A lone tryptophan, the only one in its sequence, marks the site that a nanobody (VHH) addresses on a bacterial addiction module antidote protein. The site also takes in an N-terminal strand and a helix with a hydrophobic face and an acidic end.

Target: MKHMTDYESDLHEWLKSPKNAAAYLNAVLEEGDKSAMLLALREVAQANGGMAAIAERSHVKRESLYQMLSKRGNPELTSLFNVLHGMGLTITIQPMQKVEA

Starting nanobody: EVQLVESGGGVVQPGGSLRLSCAASGFSLRKHFMSWVRQAPGKGPEWVSSIYGRGAAPLYADSVKGRFTISRDNSKNTLYLQMNSLRPEDTALYYCAKEIFPSRSLEYSSQGTLVTVSS

Folding the sequences together gives this model.
């Protein structure tokens, strides 16, 4: 059984909330996989007006944003902060917590 | 080769509880976003909950947050959904799905398990 376009639209709508976007990104960050995190950032950007809108709010060129969030991207730390702030998000550091088995 | 088999559905009164199971074979649950999705009669599918990685930060739709808990048992390669404080609007066919988030590939094979919440 395959899922329909309405389901994907519901998930994109859910990601428009900054609280939900933060929860999603934090879940992906748990594994420490750079490529998964960059993909997740593209997903949040697409839900929040698209890559062009995020690039404008982050004060980066659209082409640079596409490159830094590609599978093989490796954004500088400052660029990452700017992109997150353009999404209305920030980074906090917390102690590592036990995971459920 | 990838298989997902749901179980645990049934008929329950409002306020009741059920635990759904999704046994996976052909891949490791831990390495993928795993989701519960439901479809009520006459409606489109609705995302319910997801878990990724070590599962420290599970995600929930607003409609179920605080009432449902997603978890998994890596030794049994099985995903769970504990549903408490069930309401009639939770009535739906529930199924689990592999990698169901918007920009990820949809891949699942599922019969689903029916949950009916009725007085």
């Amino acid at each position: 059984m395959k899922h329909m376009t309405d389901y994907e639209s519901d998930l994109h709508e859910w990601l428009k909330s900054p609280k939900n976007a933060a929860a999603y990104l934090n879940a992906v960050l748990e594994e420490g996989d750079k490529s998964a995190m960059l993909l997740a950032l593209r997903e949040v950007a697409q839900a929040n007006g698209g890559m062009a809108a995020i690039a404008e709010r982050s004060h980066v060129k659209r082409e640079s944003l596409y490159q830094m969030l590609s599978k093989r991207g490796n954004p500088e730390l400052t660029s990452l902060f700017n992109v997150l702030h353009g999404m209305g998000l920030t980074i906090t550091i917390q102690p590592m917590q036990k995971v459920e088995a | 080769e990838v298989q997902l088999v749901e179980s645990g559905g049934g008929v329950v009164q409002p306020g009741g509880s059920l635990r759904l199971s999704c046994a996976a074979s052909g891949f490791s649950l831990r390495k993928h976003f795993m989701s519960w999705v439901r479809q009520a009669p006459g409606k489109g599918p609705e995302w319910v909950s997801s878990i990724y990685g070590r599962g420290a930060a599970p995600l929930y739709a607003d409609s179920v947050k605080g009432r449902f808990t997603i978890s998994r048992d890596n030794s049994k390669n099985t995903l769970y959904l504990q549903m408490n404080s069930l309401r009639p609007e939770d009535t739906a066919l529930y199924y689990c799905a592999k990698e169901i988030f918007p920009s990820r590939s949809l891949e699942y094979s599922s019969q689903g398990t029916l949950v009916t919440v009725s007085s």

Numbering is sequential along each chain and follows no antibody scheme. At the start, the target's tryptophan, W14, rests against binder W47 and L59. All structures and binding effects here come from computation, not measurement.

## Step 1: F33R+G53P

For binding to the target, F33R+G53P is predicted to be beneficial. Binder F33 lies against target Y24 and V28, whereas R33 forms a salt bridge with target E31. Binder P53 also packs against E31, which the glycine only grazes. Charge pairing and a stiffer loop may both help, but their shares cannot be separated. Both mutations are carried forward.

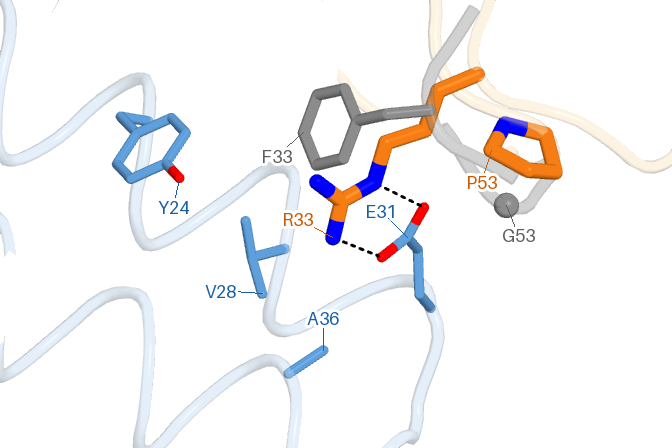
F33R+G53P, with old side chains in gray, new ones in orange, and target Y24, V28, E31 and A36 in blue. In every panel, a dashed line is a polar contact in that particular model; the text goes by what most predictions agree on, which may be fewer bonds.

## Step 2: S105T

The modeled complex with S105T is likely tighter than with the running best. Binder S105 only skims the target's N-terminal strand, while threonine packs against its H3 and T5. The extra methyl group and threonine's preference for an extended backbone plausibly suit a position beside a strand. T105 joins the running best.

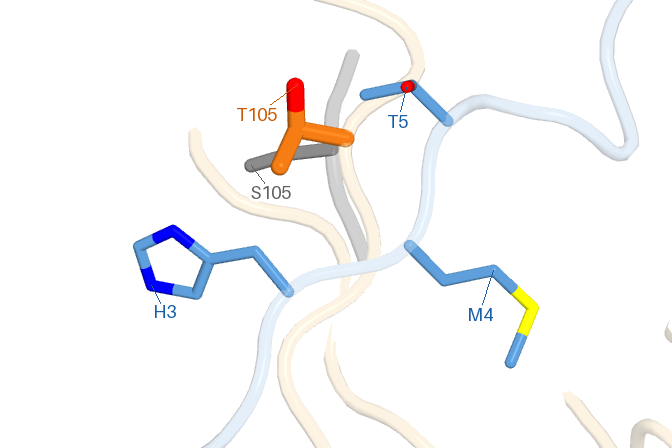
S105T beside target H3, M4 and T5.

## Step 3: S103G

Modeled here is S103G, and it appears to impair binding severely. The serine makes only glancing contact with target E8, and the glycine with target L39, so the contacts explain little. Glycine may leave the binder's CDR3 loop too flexible. S103 stays.

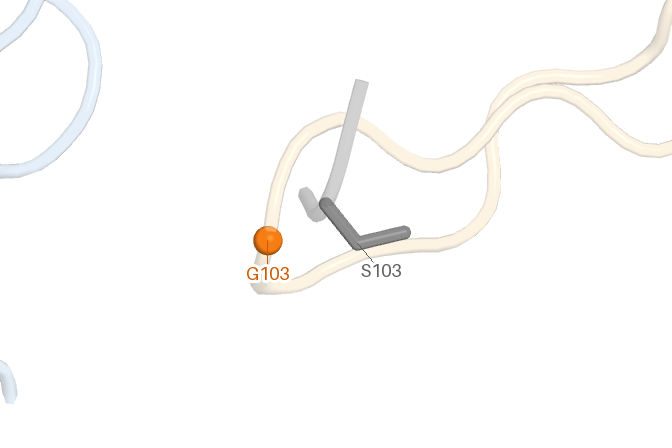
S103G, with no target residue near enough to be drawn.

## Step 4: Y52F+G55S+A56G

Y52F+G55S+A56G is computed to benefit binding. Binder F52 keeps the tyrosine's contacts with target A27 and E31 and adds Y24 and V28, covering more of the hydrophobic helix face. Binder S55 packs against target E30 and hydrogen-bonds to E31 through both backbone and side chain, while G56 gives up the alanine's packing. Binder R33 trades its salt bridge with target E31 for a hydrogen bond to target Y7. The gain belongs to the set, and all three mutations enter the running best.

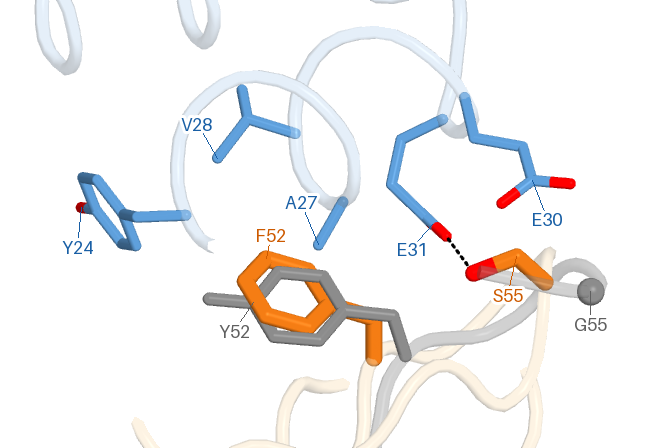
Y52F+G55S with target Y24, A27, V28, E30 and E31.

## Step 5: R33F+L106Y

With R33F+L106Y, the predicted complex is much looser than with the running best. Binder F33 loses the arginine's hydrogen bond to target Y7 and finds no lasting partner. Binder Y106 still touches Y7 but lacks the leucine's backbone pairing with target T5. Either loss could matter, and neither mutation is kept.

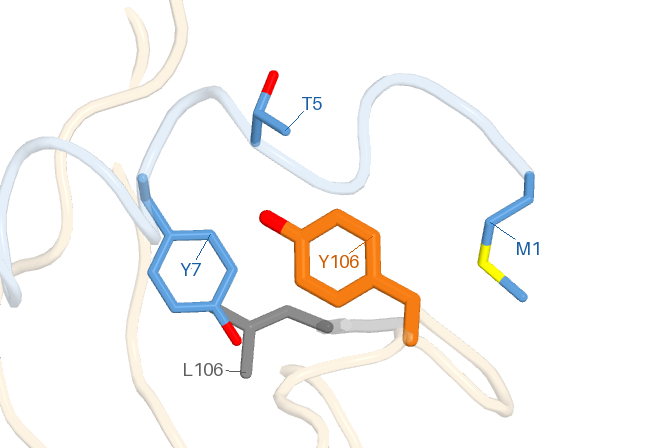
L106Y near target M1, T5 and Y7.

## Step 6: S55D+R104Y+Y108P

In the model, S55D+R104Y+Y108P appears to weaken binding greatly. Binder D55 loses the hydrogen bonds to target E31 and brings a negative charge toward an acidic patch. Binder R104 pairs with the backbone of target Y7, hydrogen-bonds to Y24 and forms a salt bridge with E43; tyrosine does none of this. Binder P108, which has no amide hydrogen, loses the backbone pairing with target H3. The pose shifts, no single cause can be picked out, and the set is dropped.

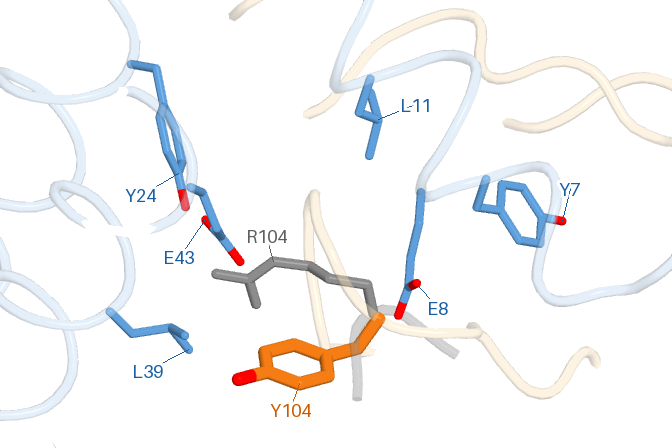
R104Y with target Y7, E8, L11, Y24, L39 and E43.

## Step 7: F52Y+S55G

For binding, F52Y+S55G is predicted to be very harmful. These reversions undo most of step 4: binder Y52 no longer reaches target Y24 or V28, and G55 loses the hydrogen bonds to target E31. The salt bridge from binder R33 to E31 returns, apparently without making up the difference. F52 and S55 remain.

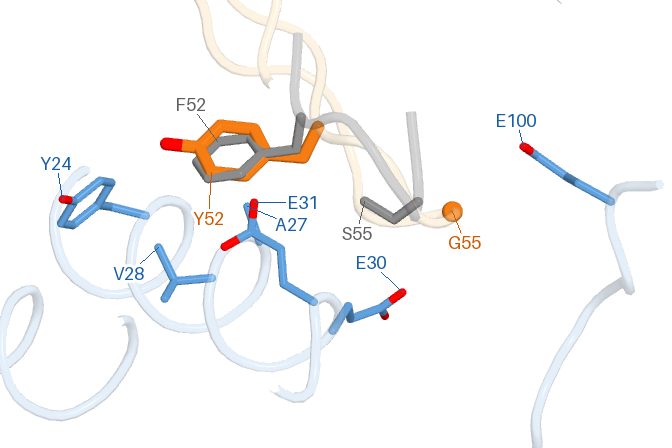
F52Y+S55G with target Y24, A27, V28, E30 and E31.

## Step 8: R54K+Y108S

The complex bearing R54K+Y108S is expected to be looser than with the running best. Binder K54 keeps the positive charge and the contacts with target E31, but not the arginine's hydrogen bond to the backbone of target E30. Binder S108 lets go of the target strand, where tyrosine pairs with H3 and lies over H3 and T5. Both changes may contribute, and both are discarded.

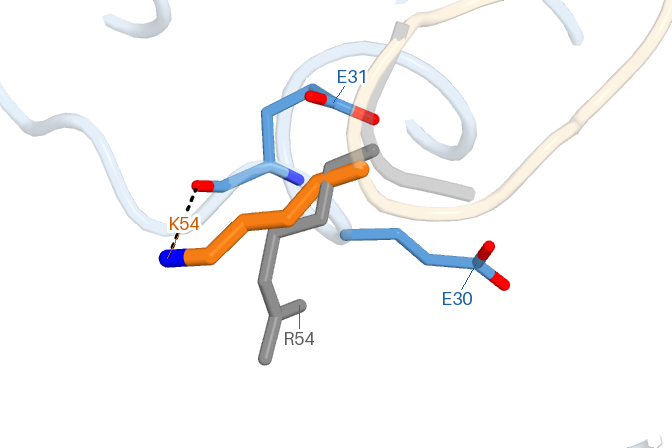
R54K beside target E30 and E31.

## Step 9: E99W+Y108S

Modeled in this case is E99W+Y108S, which appears to impair binding. Binder W99 packs against target Y7 without the glutamate's hydrogen bond, and the bond from binder R33 to Y7 also disappears. This time binder S108 holds the backbone of target H3, though the aromatic packing is still missing. Lost polar partners for Y7, lost cover on the strand, or both could explain the result. The running best is unchanged.

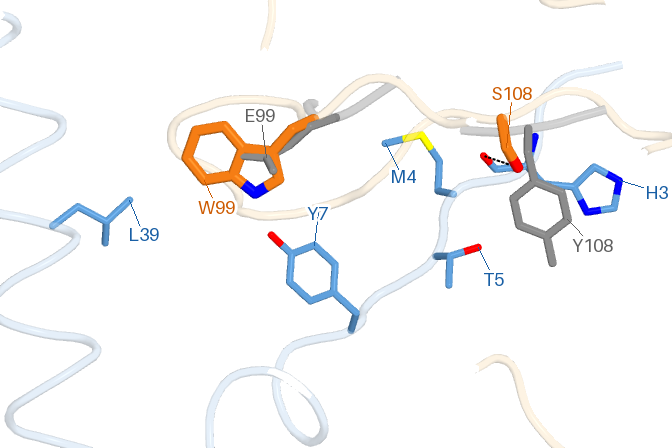
E99W+Y108S with target H3, M4, T5, Y7 and L39.

## Step 10: F52Y+L59I

F52Y+L59I is computed to harm binding badly. Binder I59 touches target W14 and Y24 just as leucine does, while binder Y52 loses contact with Y24. Tyrosine at 52 also misses Y24 in step 7, which suggests that its hydroxyl hinders the ring from settling on the helix, although neither step tests it alone. The pair is not retained.

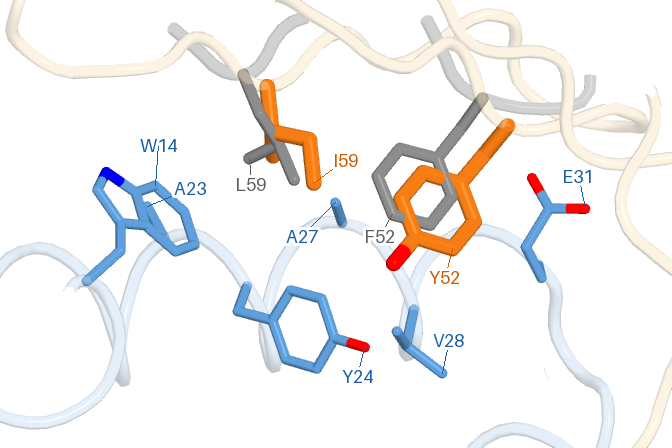
F52Y+L59I with target W14, A23, Y24, A27, V28 and E31.

## Step 11: P58T+L106F

With P58T+L106F, the modeled complex is likely looser than with the running best. Binder position 58 has no lasting target contact with either side chain. Binder F106 packs against target M4 as well as Y7 but loses the backbone hydrogen bond with T5, so added packing may be a poor trade for strand pairing. Neither mutation goes forward.

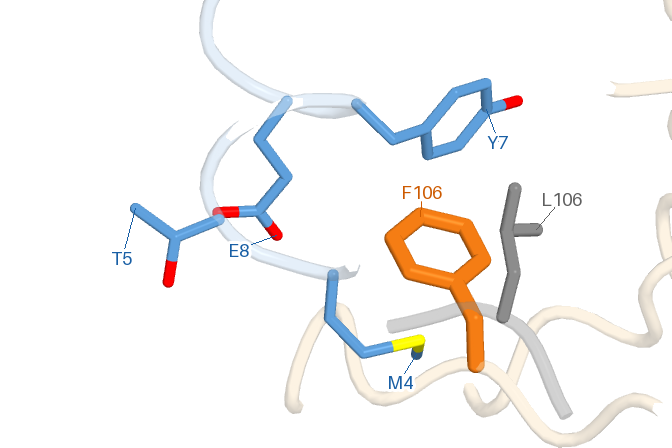
L106F with target M4, T5, Y7 and E8.

## Step 12: F52R+R54N

When F52R+R54N is modeled, it appears to impair binding severely. The binder cannot be placed reliably, so there are no new contacts to read. Plausibly, a charged R52 suits the hydrophobic patch at target Y24, A27 and V28 poorly, and N54 is too short to replace the arginine at target E30. Both are set aside.

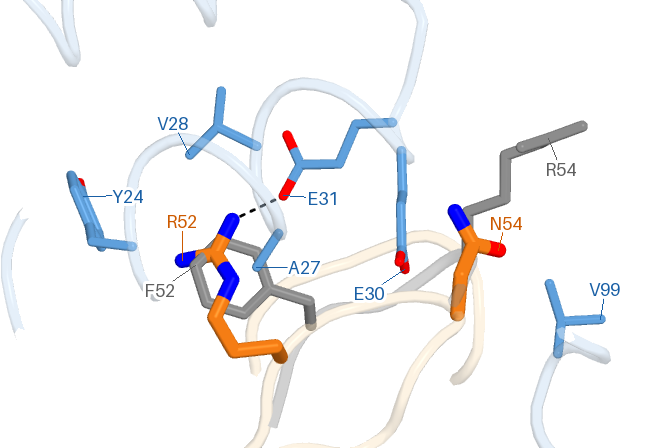
F52R+R54N with target Y24, A27, V28, E30 and E31.

## Step 13: S55W+L59W

For binding to the target, S55W+L59W is predicted to be highly damaging. Binder W55 lies against target A27 and E30 but forfeits the hydrogen bonds to E31. Binder W59 keeps target W14 and exchanges Y24 for Y7 and L11. Meanwhile binder W47 loses target W14 and binder F52 loses target V28, as if the large rings crowd their neighbors out. The running best stands.

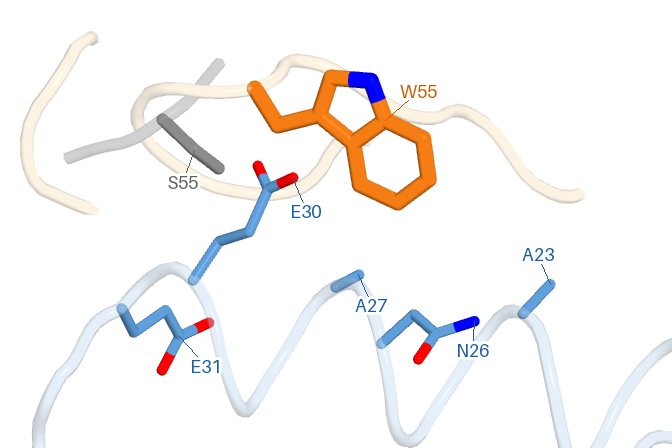
S55W with target A23, N26, A27, E30 and E31.

## Step 14: S55A

The complex with S55A is predicted to be looser than with the running best. Removing just the hydroxyl costs binder position 55 its hydrogen bonds to target E31 and leaves it only brushing E30. The backbone bond from binder R54 to E31 goes too. This single mutation shows that serine matters in the model, probably by securing the loop at the helix end. S55 is kept.

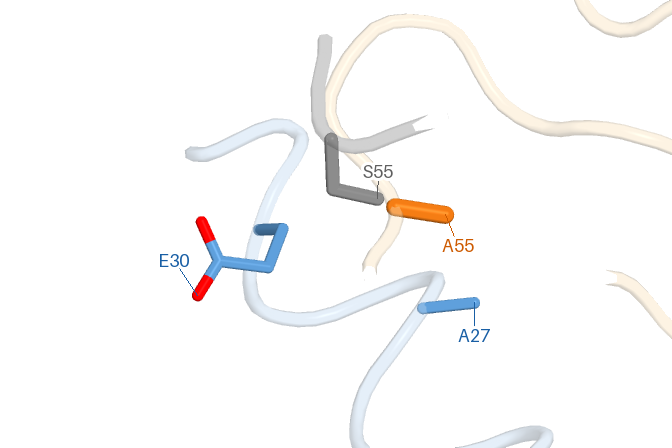
S55A near target A27 and E30, with the old binder laid onto the new pose.

## Step 15: R33Y+R54I

Modeled here is R33Y+R54I, and it appears to weaken binding sharply. Binder Y33 makes no stable contact in place of the hydrogen bond to target Y7, echoing F33 in step 5. Binder I54 retains the contacts with target E31, but its side chain cannot hydrogen-bond to the E30 backbone. The pose shifts, and removing positive charge near an acidic surface may add to the cost. Both arginines stay.

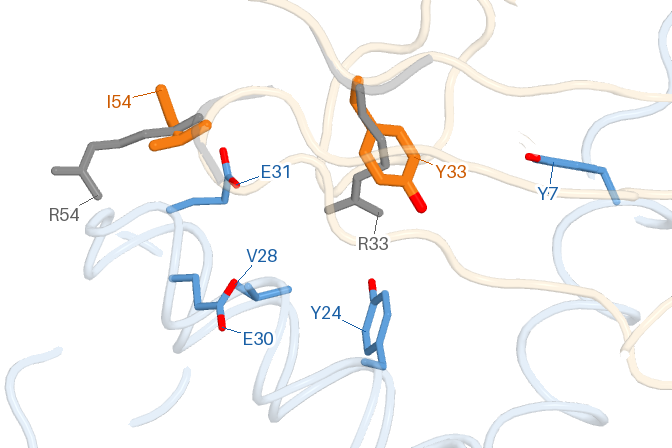
R33Y+R54I with target Y7, Y24, V28, E30 and E31.

## Step 16: L106F

On its own, L106F is computed to be very harmful to binding. The ring still meets target Y7, but the backbone pairing with T5 is lost, as in steps 5 and 11, and binder T105 and E107 come away from target M4. An aromatic side chain seems to disturb the fit along the strand. The contacts do not clearly explain why the penalty is milder alongside P58T. L106 remains.

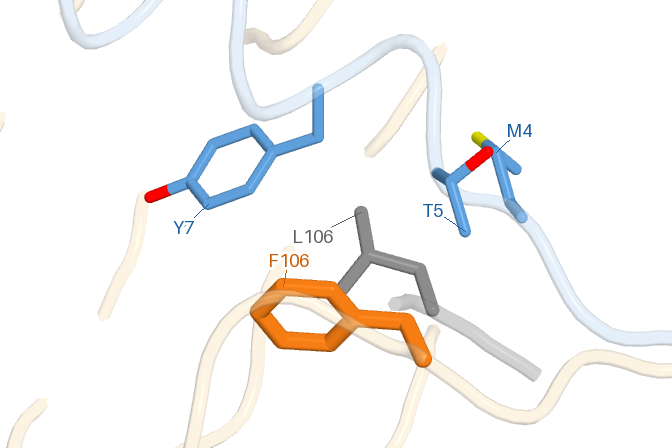
L106F beside target M4, T5 and Y7.

## Step 17: R104P+L106F

The modeled complex bearing R104P+L106F is likely far looser than with the running best. Binder P104 cannot donate a backbone hydrogen bond, and it loses the arginine's links to target Y7, Y24 and E43. Binder F106 only skims target K2, H3 and M4. Because L106F is already costly alone, the proline's share is uncertain. Neither is adopted.

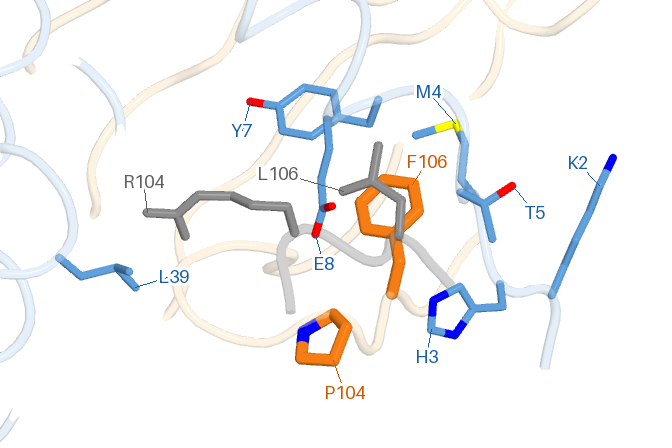
R104P+L106F with target K2, H3, M4, T5, Y7, E8 and L39.

## The resulting design

The overall best is the design from step 4, carrying F33R+Y52F+G53P+G55S+A56G+S105T. It is predicted to bind far better than the starting nanobody, and its interface is modeled with confidence.

Final nanobody: EVQLVESGGGVVQPGGSLRLSCAASGFSLRKHRMSWVRQAPGKGPEWVSSIFPRSGAPLYADSVKGRFTISRDNSKNTLYLQMNSLRPEDTALYYCAKEIFPSRTLEYSSQGTLVTVSS

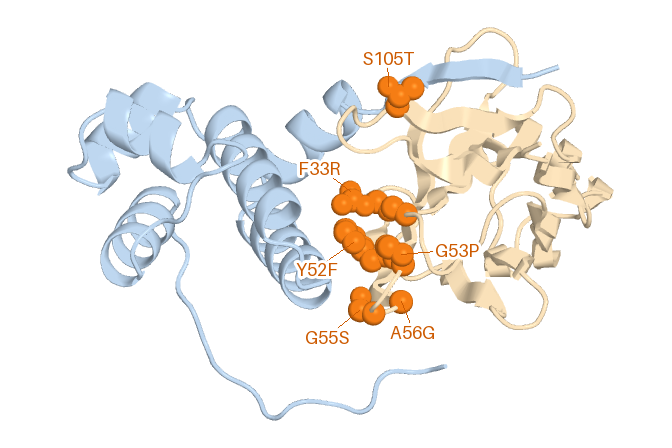
The whole final complex, with the target in pale blue, the binder in pale orange, and side chains that differ from the start as orange spheres.

## What this target wants

Along the target's N-terminal stretch, the predictions favor backbone pairing: binder R104 with target Y7, L106 with T5, and Y108 with H3. They prefer threonine to serine at binder position 105, and leucine to an aromatic at 106. They also favor polar partners for target Y7, supplied by binder R33 and E99, and a long basic side chain at 104 that reaches target Y24 and E43.

On the helices, the favored binder has a plain aromatic ring, F52, over target Y24, A27 and V28, with binder W47 and L59 against target W14. At the acidic end, binder R54 and the small hydroxyl-bearing S55 provide hydrogen bonds to target E30 and E31.

The predictions disfavor glycine at binder position 103, phenylalanine at 106 and loss of the serine at 55, each tested alone. Combined mutations also argue, less directly, against proline at 104 or 108, serine at 108, aromatics at 33, tyrosine or arginine at 52, replacing R54, and tryptophan at 55, 59 or 99.